# Reshaping a minibinder for a jacalin-type lectin domain

The surface this binder covers has three parts: the edge of the target's first strand, a neighbouring strand and loop, and a largely hydrophobic stretch towards the C terminus. The target is a jacalin-type lectin domain-containing protein from Brassicaceae, and its partner is a 77-residue minibinder. All structures and binding effects here are computed, not measured.

Target sequence: MAMIRMGPIGWESNFAKTTWDEMGHNIISHIIVSFDKSGVRSIQFGYVNNGTLAISKTFGSSAVGYNSRIVRLNHESEFVTGLSLEIYDNFITSLTFHTNQRNHEAVHLTFNTKFPKPKKIELHSGILEQSEFGGFFGTYGLYELISIGFYVRLPLPDVKNIKKERVWHVAA

Starting binder: SEEEEEEEENKVEIVAVEKVGENNRIYYVRPGGNIIPIEVEFEPESEELLKLLKRVADRFIQRVIEVNKKARKKRRQ

Structure prediction before any mutation:
Amino acid sequence: MAMIRMGPIGWESNFAKTTWDEMGHNIISHIIVSFDKSGVRSIQFGYVNNGTLAISKTFGSSAVGYNSRIVRLNHESEFVTGLSLEIYDNFITSLTFHTNQRNHEAVHLTFNTKFPKPKKIELHSGILEQSEFGGFFGTYGLYELISIGFYVRLPLPDVKNIKKERVWHVAA
Amino acid sequence: SEEEEEEEENKVEIVAVEKVGENNRIYYVRPGGNIIPIEVEFEPESEELLKLLKRVADRFIQRVIEVNKKARKKRRQ
Repeated sequence: MAMIRMGPIGWESNFAKTTWDEMGHNIISHIIVSFDKSGVRSIQFGYVNNGTLAISKTFGSSAVGYNSRIVRLNHESEFVTGLSLEIYDNFITSLTFHTNQRNHEAVHLTFNTKFPKPKKIELHSGILEQSEFGGFFGTYGLYELISIGFYVRLPLPDVKNIKKERVWHVAA
Repeated sequence: SEEEEEEEENKVEIVAVEKVGENNRIYYVRPGGNIIPIEVEFEPESEELLKLLKRVADRFIQRVIEVNKKARKKRRQ
């Protein structure tokens, strides 16, 4: 088994930040993203565990009164394959979840300025099956989500054929 | 020039590979001008399986490079 940690993508904070790690939660029912005019403030995940909905902690600002967006996935067949975000003025100002079915634009803030431009970061895993998605992780600060990444689970190769050949080819 | 700088920033490539231990690698990949870590942790049952898992990881990273190159081409269009 190989576990692959993709990213995170986001910005570097010089202030205190908290790491969050939701490894293993691969079946996503929904994602709640809070934001305001500055950018993404928090994120929370809904999971399906053995047919039962489970809700993650909220990662980011604990304040209330932000705007919210709910990204809903077809949990039986839809999985995240990539992430895109934009960074402006030390905030995530655009956040898109790429799936095998569609692109979910959770937040997209536009700024009427040519300079400086928002920094765009995009990362795709190329996975083809839901079992290969391994959950999210990231960092947050007191006021905002700072970074987000995801895990990929690589299946083992065909070990039966390899072990057979090794046993037969071991010289005495 | 600005065109050369944009082309360099848009390259999708492996920049470095760091081996943290026997069962760990970090591939540093540049999708779109940023260097992003992709860390692989192996859980092999044998040394022979570890060698195979490393080859599988190398193939996966090449696939990541290809997919991200394709995605950047679409973005330009």

In the starting model, the binder's third strand pairs with the target's first, with P37, E39, E41 and E43 making backbone hydrogen bonds to target G7, R5, M3 and M1. The binder's second helix lies alongside, setting F60 among target I4, M6, S125, V152 and L154. This design is the first running best.

## V40D/E43W

Q: Is V40D/E43W a gain, a loss or a wash?

A: A large predicted loss. In the running best, binder V40 rests against target I4 and binder E43 pairs with target M1, but the variant cannot be placed reliably. Aspartate is a poor strand former and would put a charge beside a hydrophobic side chain, a plausible cause, though the tryptophan may contribute.

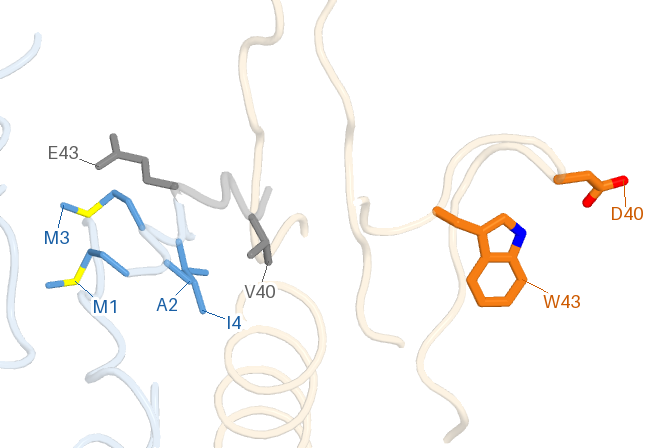
V40D and E43W are overlaid on the earlier pose near target M1, A2, M3 and I4, with old side chains gray, new ones orange and target residues blue. Each close-up shows one of several predicted models, with close polar atoms joined by dashes; the discussion ignores those that don't recur across predictions.

## F42L/E43D/E48Q/L49F

Q: True or false: F42L/E43D/E48Q/L49F is predicted to bind less tightly than the running best.

A: True, by a wide margin. Binder F42, E43 and L49 originally meet target A2, M1 and L156, while binder E48 has no lasting partner. The variant has no dependable docked structure, so contacts cannot single out a cause.

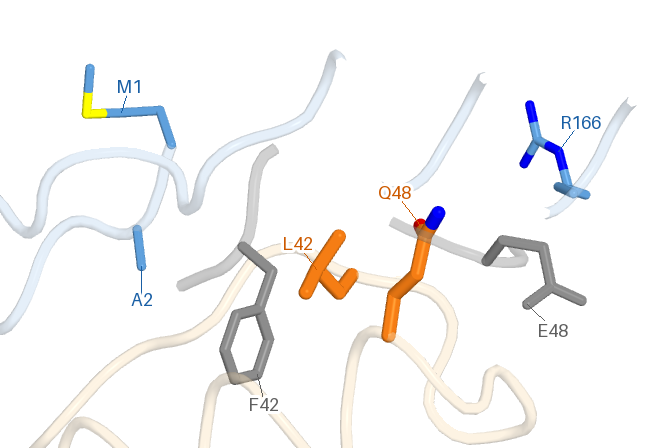
E48Q and F42L are overlaid on the earlier pose near target M1, A2 and R166.

## E39M/E41I/V56K

Q: Does E39M/E41I/V56K favour binding or disfavour it?

A: It favours predicted binding, and the variant becomes the running best. Binder M39 and I41 keep the backbone bonds to target R5 and M3. Binder position 56 trades contact with target P157 for a hydrogen bond to the backbone of P155. That bond may help, as may replacing glutamates with residues better suited to a strand.

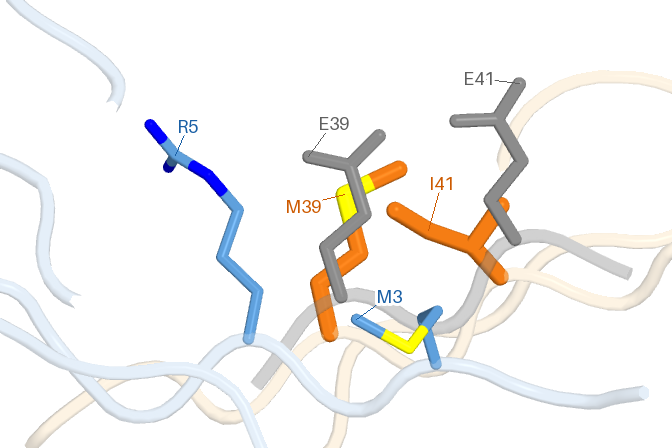
E39M and E41I appear with target M3 and R5.

## I38L/F42W/L52S/A71P

Q: Does the binder bind better with I38L/F42W/L52S/A71P?

A: No, predicted binding is far worse. Binder positions 38, 42 and 52 still reach target M6, A2 and P157, but position 71 lets go of target H124, and other contacts come and go. Proline lacks the backbone hydrogen a helix needs, making A71P a reasonable suspect.

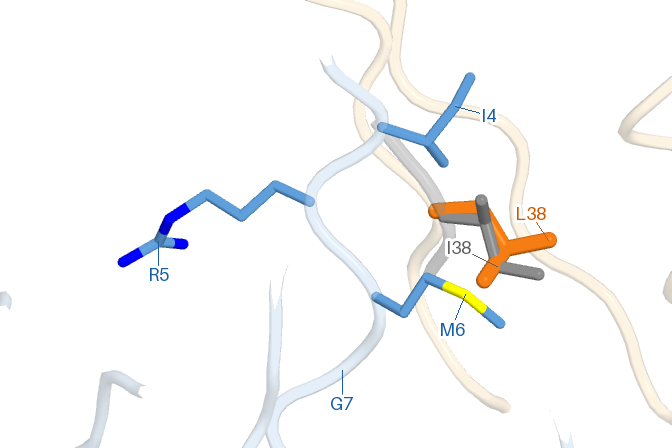
I38L appears beside target I4, R5, M6 and G7.

## E43F/F60I/R63G

Q: Is binding worse or better with E43F/F60I/R63G?

A: Much worse, by prediction. Binder F43 adds contact with target M1 and M3, but binder I60 retains only target I4 and L154, losing M6, S125 and V152. Binder R63's hydrogen bond to the backbone of target G126 disappears, and the whole binder shifts. An underfilled pocket and a helix loosened by glycine could both contribute.

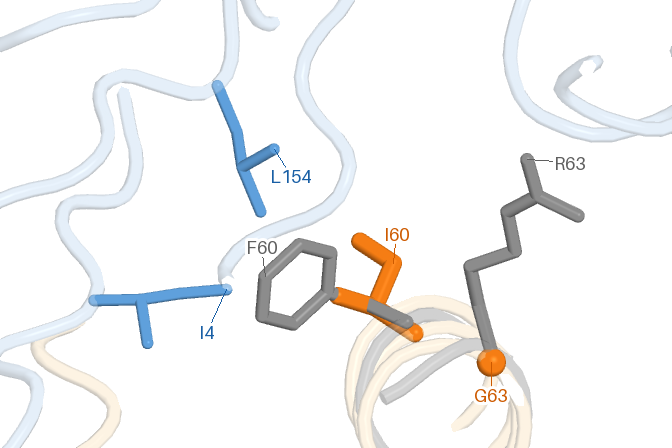
F60I and R63G appear with target I4 and L154, the old binder overlaid on the new pose.

## E45M/L52M/V64D

Q: A quick check on E45M/L52M/V64D: gain, loss or wash?

A: A heavy computed loss. Beforehand, binder E45 grazes target K163, binder L52 meets target P157, and binder V64 sits against target M6 and S125. Afterwards, no trustworthy placement emerges. The cost of burying aspartate beside target M6 seems the likeliest explanation.

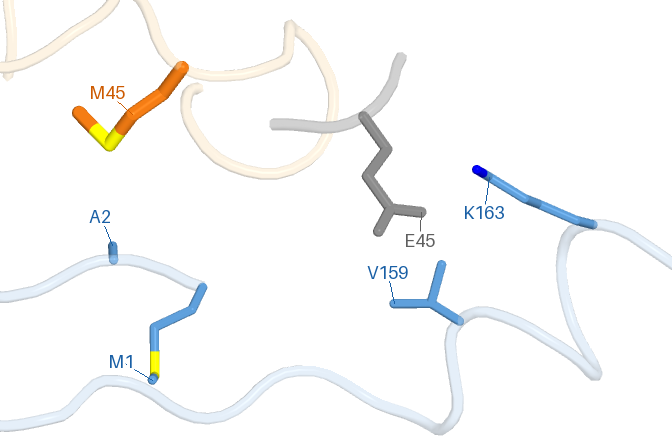
E45M is overlaid on the earlier pose near target M1, A2, V159 and K163.

## F42D/E43L

Q: True or false: F42D/E43L weakens predicted binding.

A: True, and greatly. Binder D42 loses the ring's contact with target A2, and binder L43 only brushes target M1 where there was a backbone bond. Binder L53 and P31 also lose target M1 and L123, respectively. The end of the paired strand appears to fray, perhaps because aspartate cannot replace an aromatic ring there.

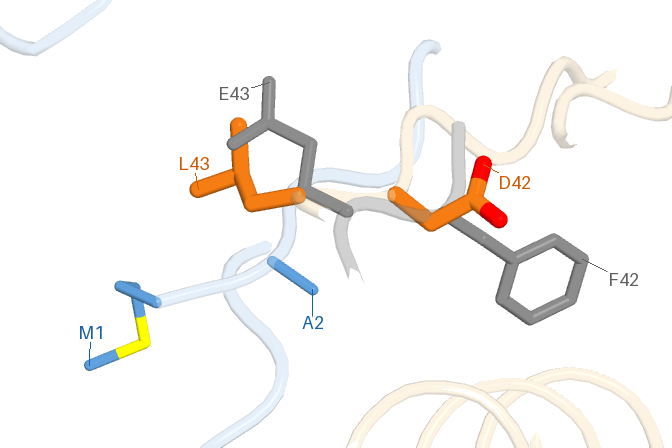
F42D and E43L appear with target M1 and A2.

## F42Y/A71V

Q: Does F42Y/A71V work for binding or against it?

A: For it, in the prediction, and both mutations are carried forward. Binder Y42 still lies against target A2, and binder V71 against target H124. Tyrosine preserves the ring and valine offers more nonpolar surface than alanine, but the unchanged partners do not reveal which matters.

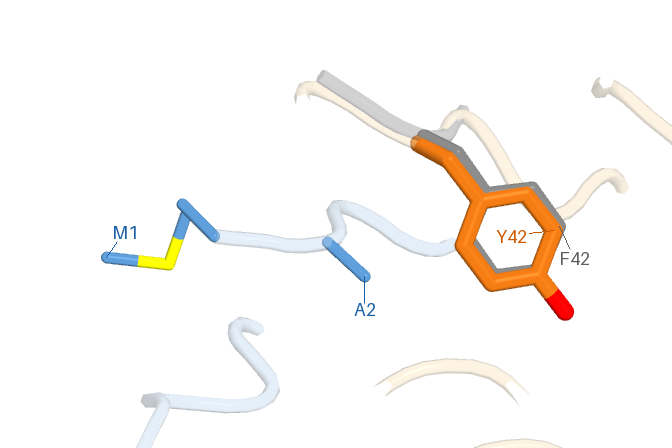
F42Y appears beside target M1 and A2.

## I36L/L49F/N68H

Q: Does I36L/L49F/N68H make the binder bind better?

A: No, it is expected to bind far worse. Binder L36 adds target I121, binder position 49 moves from target V159 to L156, and binder H68 keeps the bond to target H124 while reaching L123. Meanwhile, binder P31 and V67 lose target L123 and G126. The new shapes may displace their neighbours, though the contacts do not explain so large a drop.

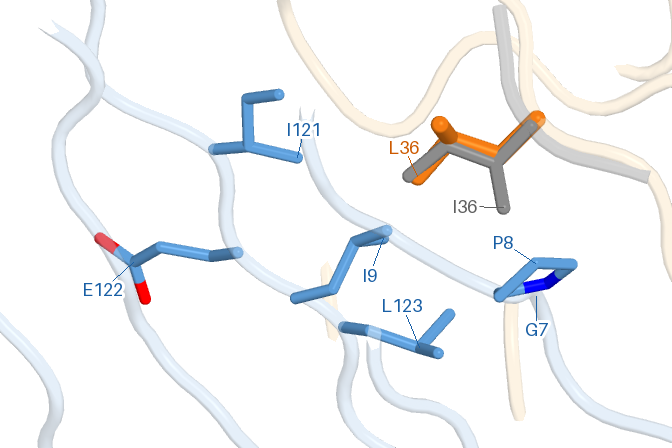
I36L appears with target residues including I9, I121 and L123.

## N23G/M39E/V71I

Q: Is binding worse or better with N23G/M39E/V71I?

A: Worse, as modelled. Binder position 23 stays off the interface, 39 keeps its backbone bond to target R5, and 71 stays on target H124, so the contacts offer no explanation. Although glutamate might be expected to attract target R5, no salt bridge appears.

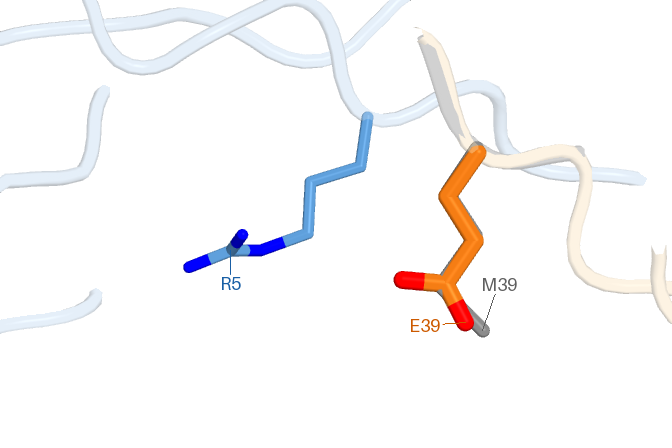
M39E appears with target R5.

## I36V/E48K/L53M/F60L

Q: Gain, loss or wash for I36V/E48K/L53M/F60L?

A: A steep predicted loss. Binder L60 keeps target I4, V152 and L154 but gives up M6 and S125. Binder V36 loses target L123, binder K48 loses faint contacts with target I162 and R166, and binder M53 keeps the same partners. As with F60I, a smaller side chain may leave the pocket partly empty.

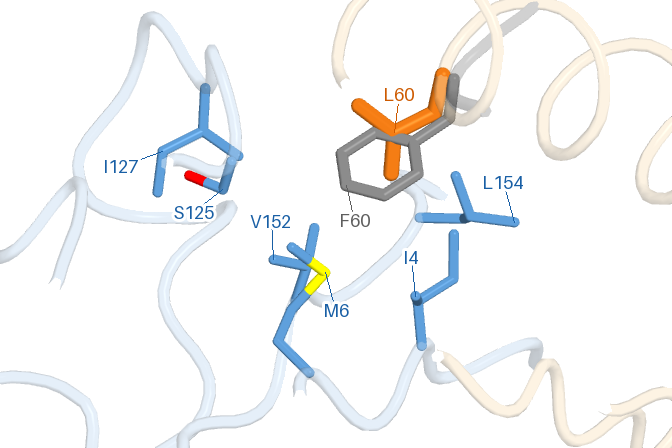
F60L appears among target I4, M6, S125, I127, V152 and L154.

## P31L/I36V/L49E/L52R

Q: True or false: P31L/I36V/L49E/L52R binds less tightly than the running best.

A: False; it is predicted to bind more tightly and becomes the running best. Binder L31 and V36 both maintain contact with target L123. Binder position 49 moves from target V159 to L156, which binder R52 now skims in place of target I162. Binder R72 gains a hydrogen bond to the backbone of target E122. The larger residue at 31 may complement the smaller one at 36, and I36V now looks a less likely cause of the previous loss.

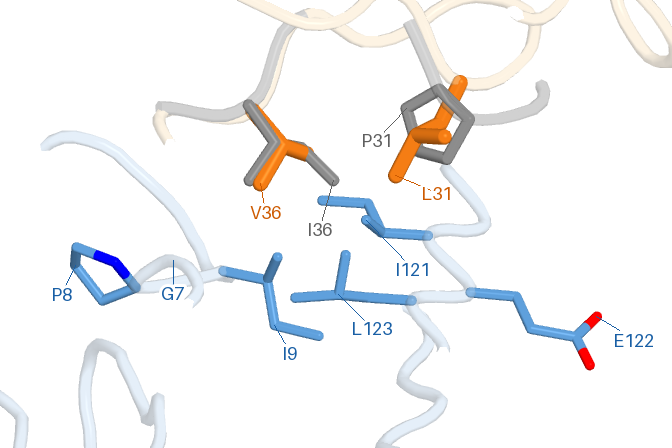
I36V and P31L appear with target residues including I9, I121 and L123.

## F60Y/V64R/N68S/V71I

Q: Does F60Y/V64R/N68S/V71I favour binding or disfavour it?

A: It strongly disfavours predicted binding. In the running best, binder F60 and V64 share target M6 and S125, while binder N68 and V71 hold target H124. The variant's position on the target is uncertain. A hydroxyl and a bulky charge probably suit this snug, mostly nonpolar patch poorly, and serine may be too short to replace asparagine's hydrogen bond.

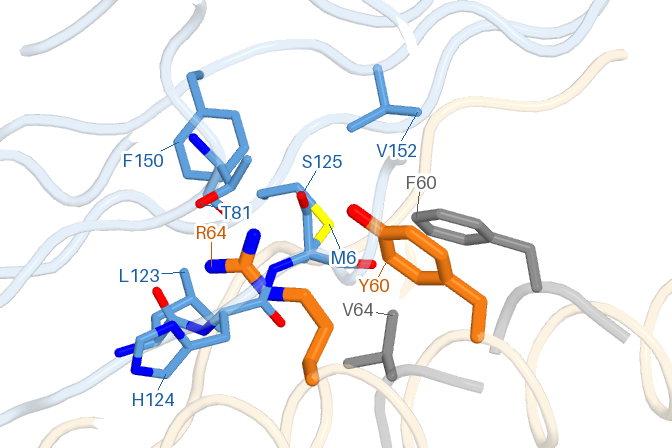
F60Y and V64R are overlaid on the earlier pose near target M6, L123, H124, S125 and V152.

## K19E/R25E/G33R

Q: Does the binder bind better with K19E/R25E/G33R?

A: No, predicted binding is about the same, and the running best stands. None of these binder positions steadily touches the target before or after, which probably explains why even charge reversals matter little.

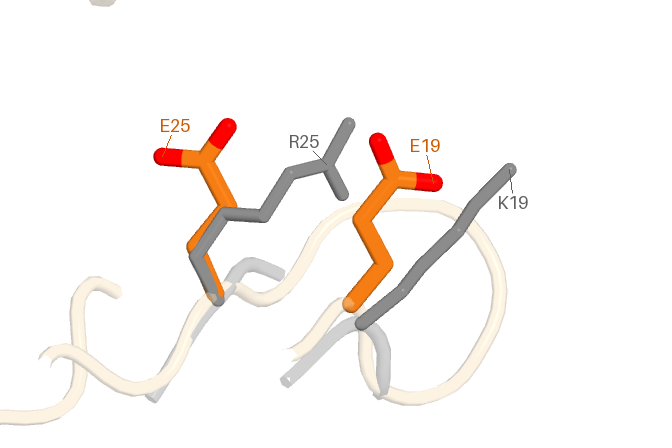
K19E and R25E are shown with no target residue close enough to draw.

## R55K/K56Y

Q: Is binding worse or better with R55K/K56Y?

A: Neither; the prediction is roughly unchanged, and the mutations are not kept. Binder position 55 has no steady partner either way. Binder Y56 leans on target P157, giving up lysine's contact with target L154 and its hydrogen bond to P155, while binder I41 loses target R5. The ring's packing may offset those losses.

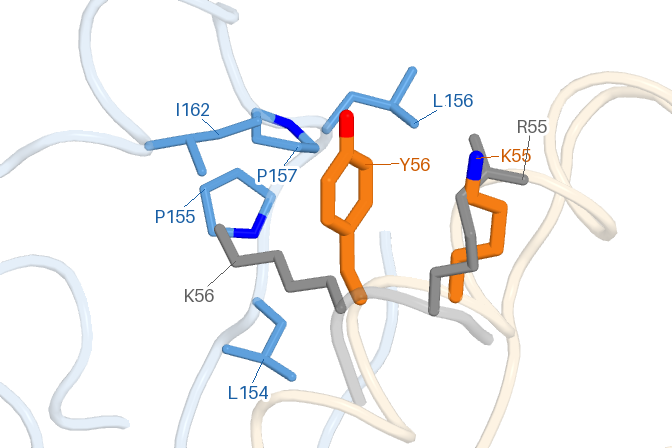
K56Y and R55K appear with target L154, P155, L156, P157 and I162.

## V29I/V36I/K70E/V71I

Q: Is V29I/V36I/K70E/V71I a gain, a loss or a wash?

A: A computed wash, so the running best stays. Binder positions 29 and 70 remain off the interface. Binder I36 keeps target I9 and swaps L123 for I121, and binder I71 stays on target H124. Binder I41 and V67 lose target R5 and H124. Since V71I is tolerated here, M39E or N23G seems likelier to explain the loss with N23G/M39E/V71I.

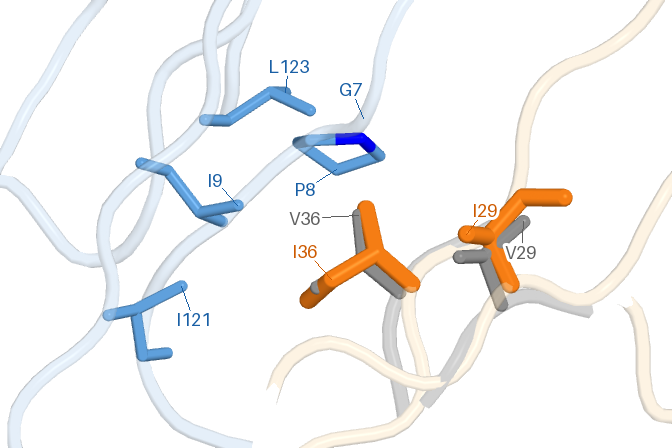
V36I and V29I appear with target G7, P8, I9, I121 and L123.

## M39Q/E49D/R52N/R63Q

Q: True or false: M39Q/E49D/R52N/R63Q loosens binding.

A: False; predicted binding is roughly equal, and the variant is not carried forward. Binder Q39 adds packing against target R5, and binder Q63 hydrogen-bonds to the backbone of target S125 and G126. Binder positions 49 and 52 stay by target L156. However, binder Y42 and F60 lose target A2 and I127, so the changes may cancel.

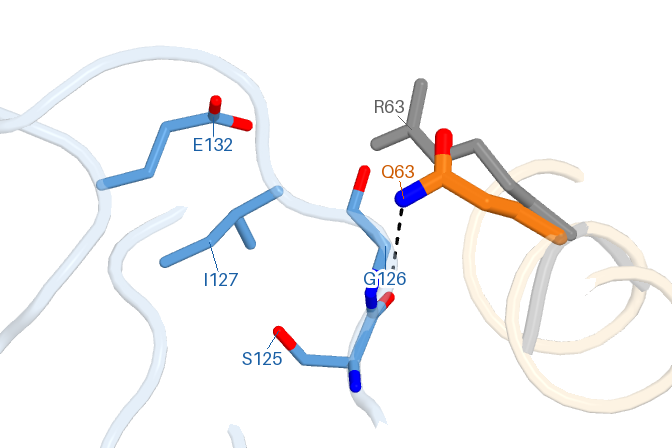
R63Q appears with target S125, G126, I127 and E132.

## The resulting design

The overall best carries P31L/I36V/E39M/E41I/F42Y/L49E/L52R/V56K/A71V. It is predicted to bind far better than the starting binder, and its interface is modelled with confidence.

Final binder: SEEEEEEEENKVEIVAVEKVGENNRIYYVRLGGNIVPIMVIYEPESEEELKRLKRKADRFIQRVIEVNKKVRKKRRQ

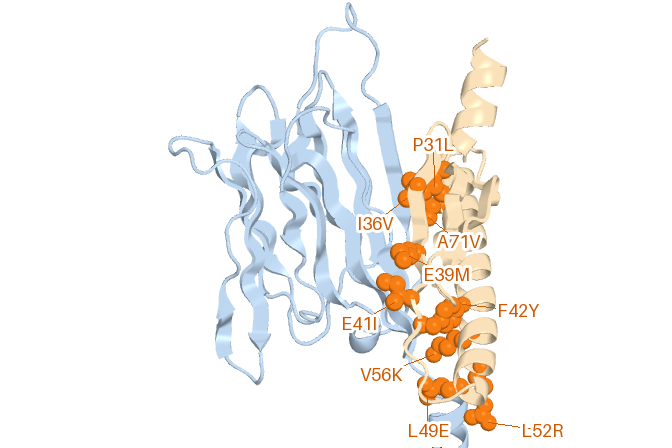
The whole final complex shows the target in pale blue, the binder in pale orange and side chains that differ from the start as orange spheres.

## What this target wants from a binder

The predictions favour a strand that pairs with target M1 to G7 through the backbone of binder positions 37, 39, 41 and 43. Because mutations always come in groups, individual preferences are inferences. They point to valine or isoleucine at 36, uncharged methionine or glutamine at 39, valine at 40, isoleucine at 41, and tyrosine or phenylalanine at 42. Every variant that replaces binder E43 fares much worse.

On the binder's helix, the predictions favour phenylalanine at 60 to fill the pocket around target I4, M6, V152 and L154, with valine beside it at 64. Target H124 is well served by asparagine at binder position 68 and a modest nonpolar residue at 71, and target E122 by binder R72 and R75. Binder positions 49, 52, 56 and 63 accept several polar side chains.

The changes to avoid in the binder, by prediction, are charges at 40, 42 or 64, a smaller residue at 60, phenylalanine at 49, and proline or glycine within the contacting helix.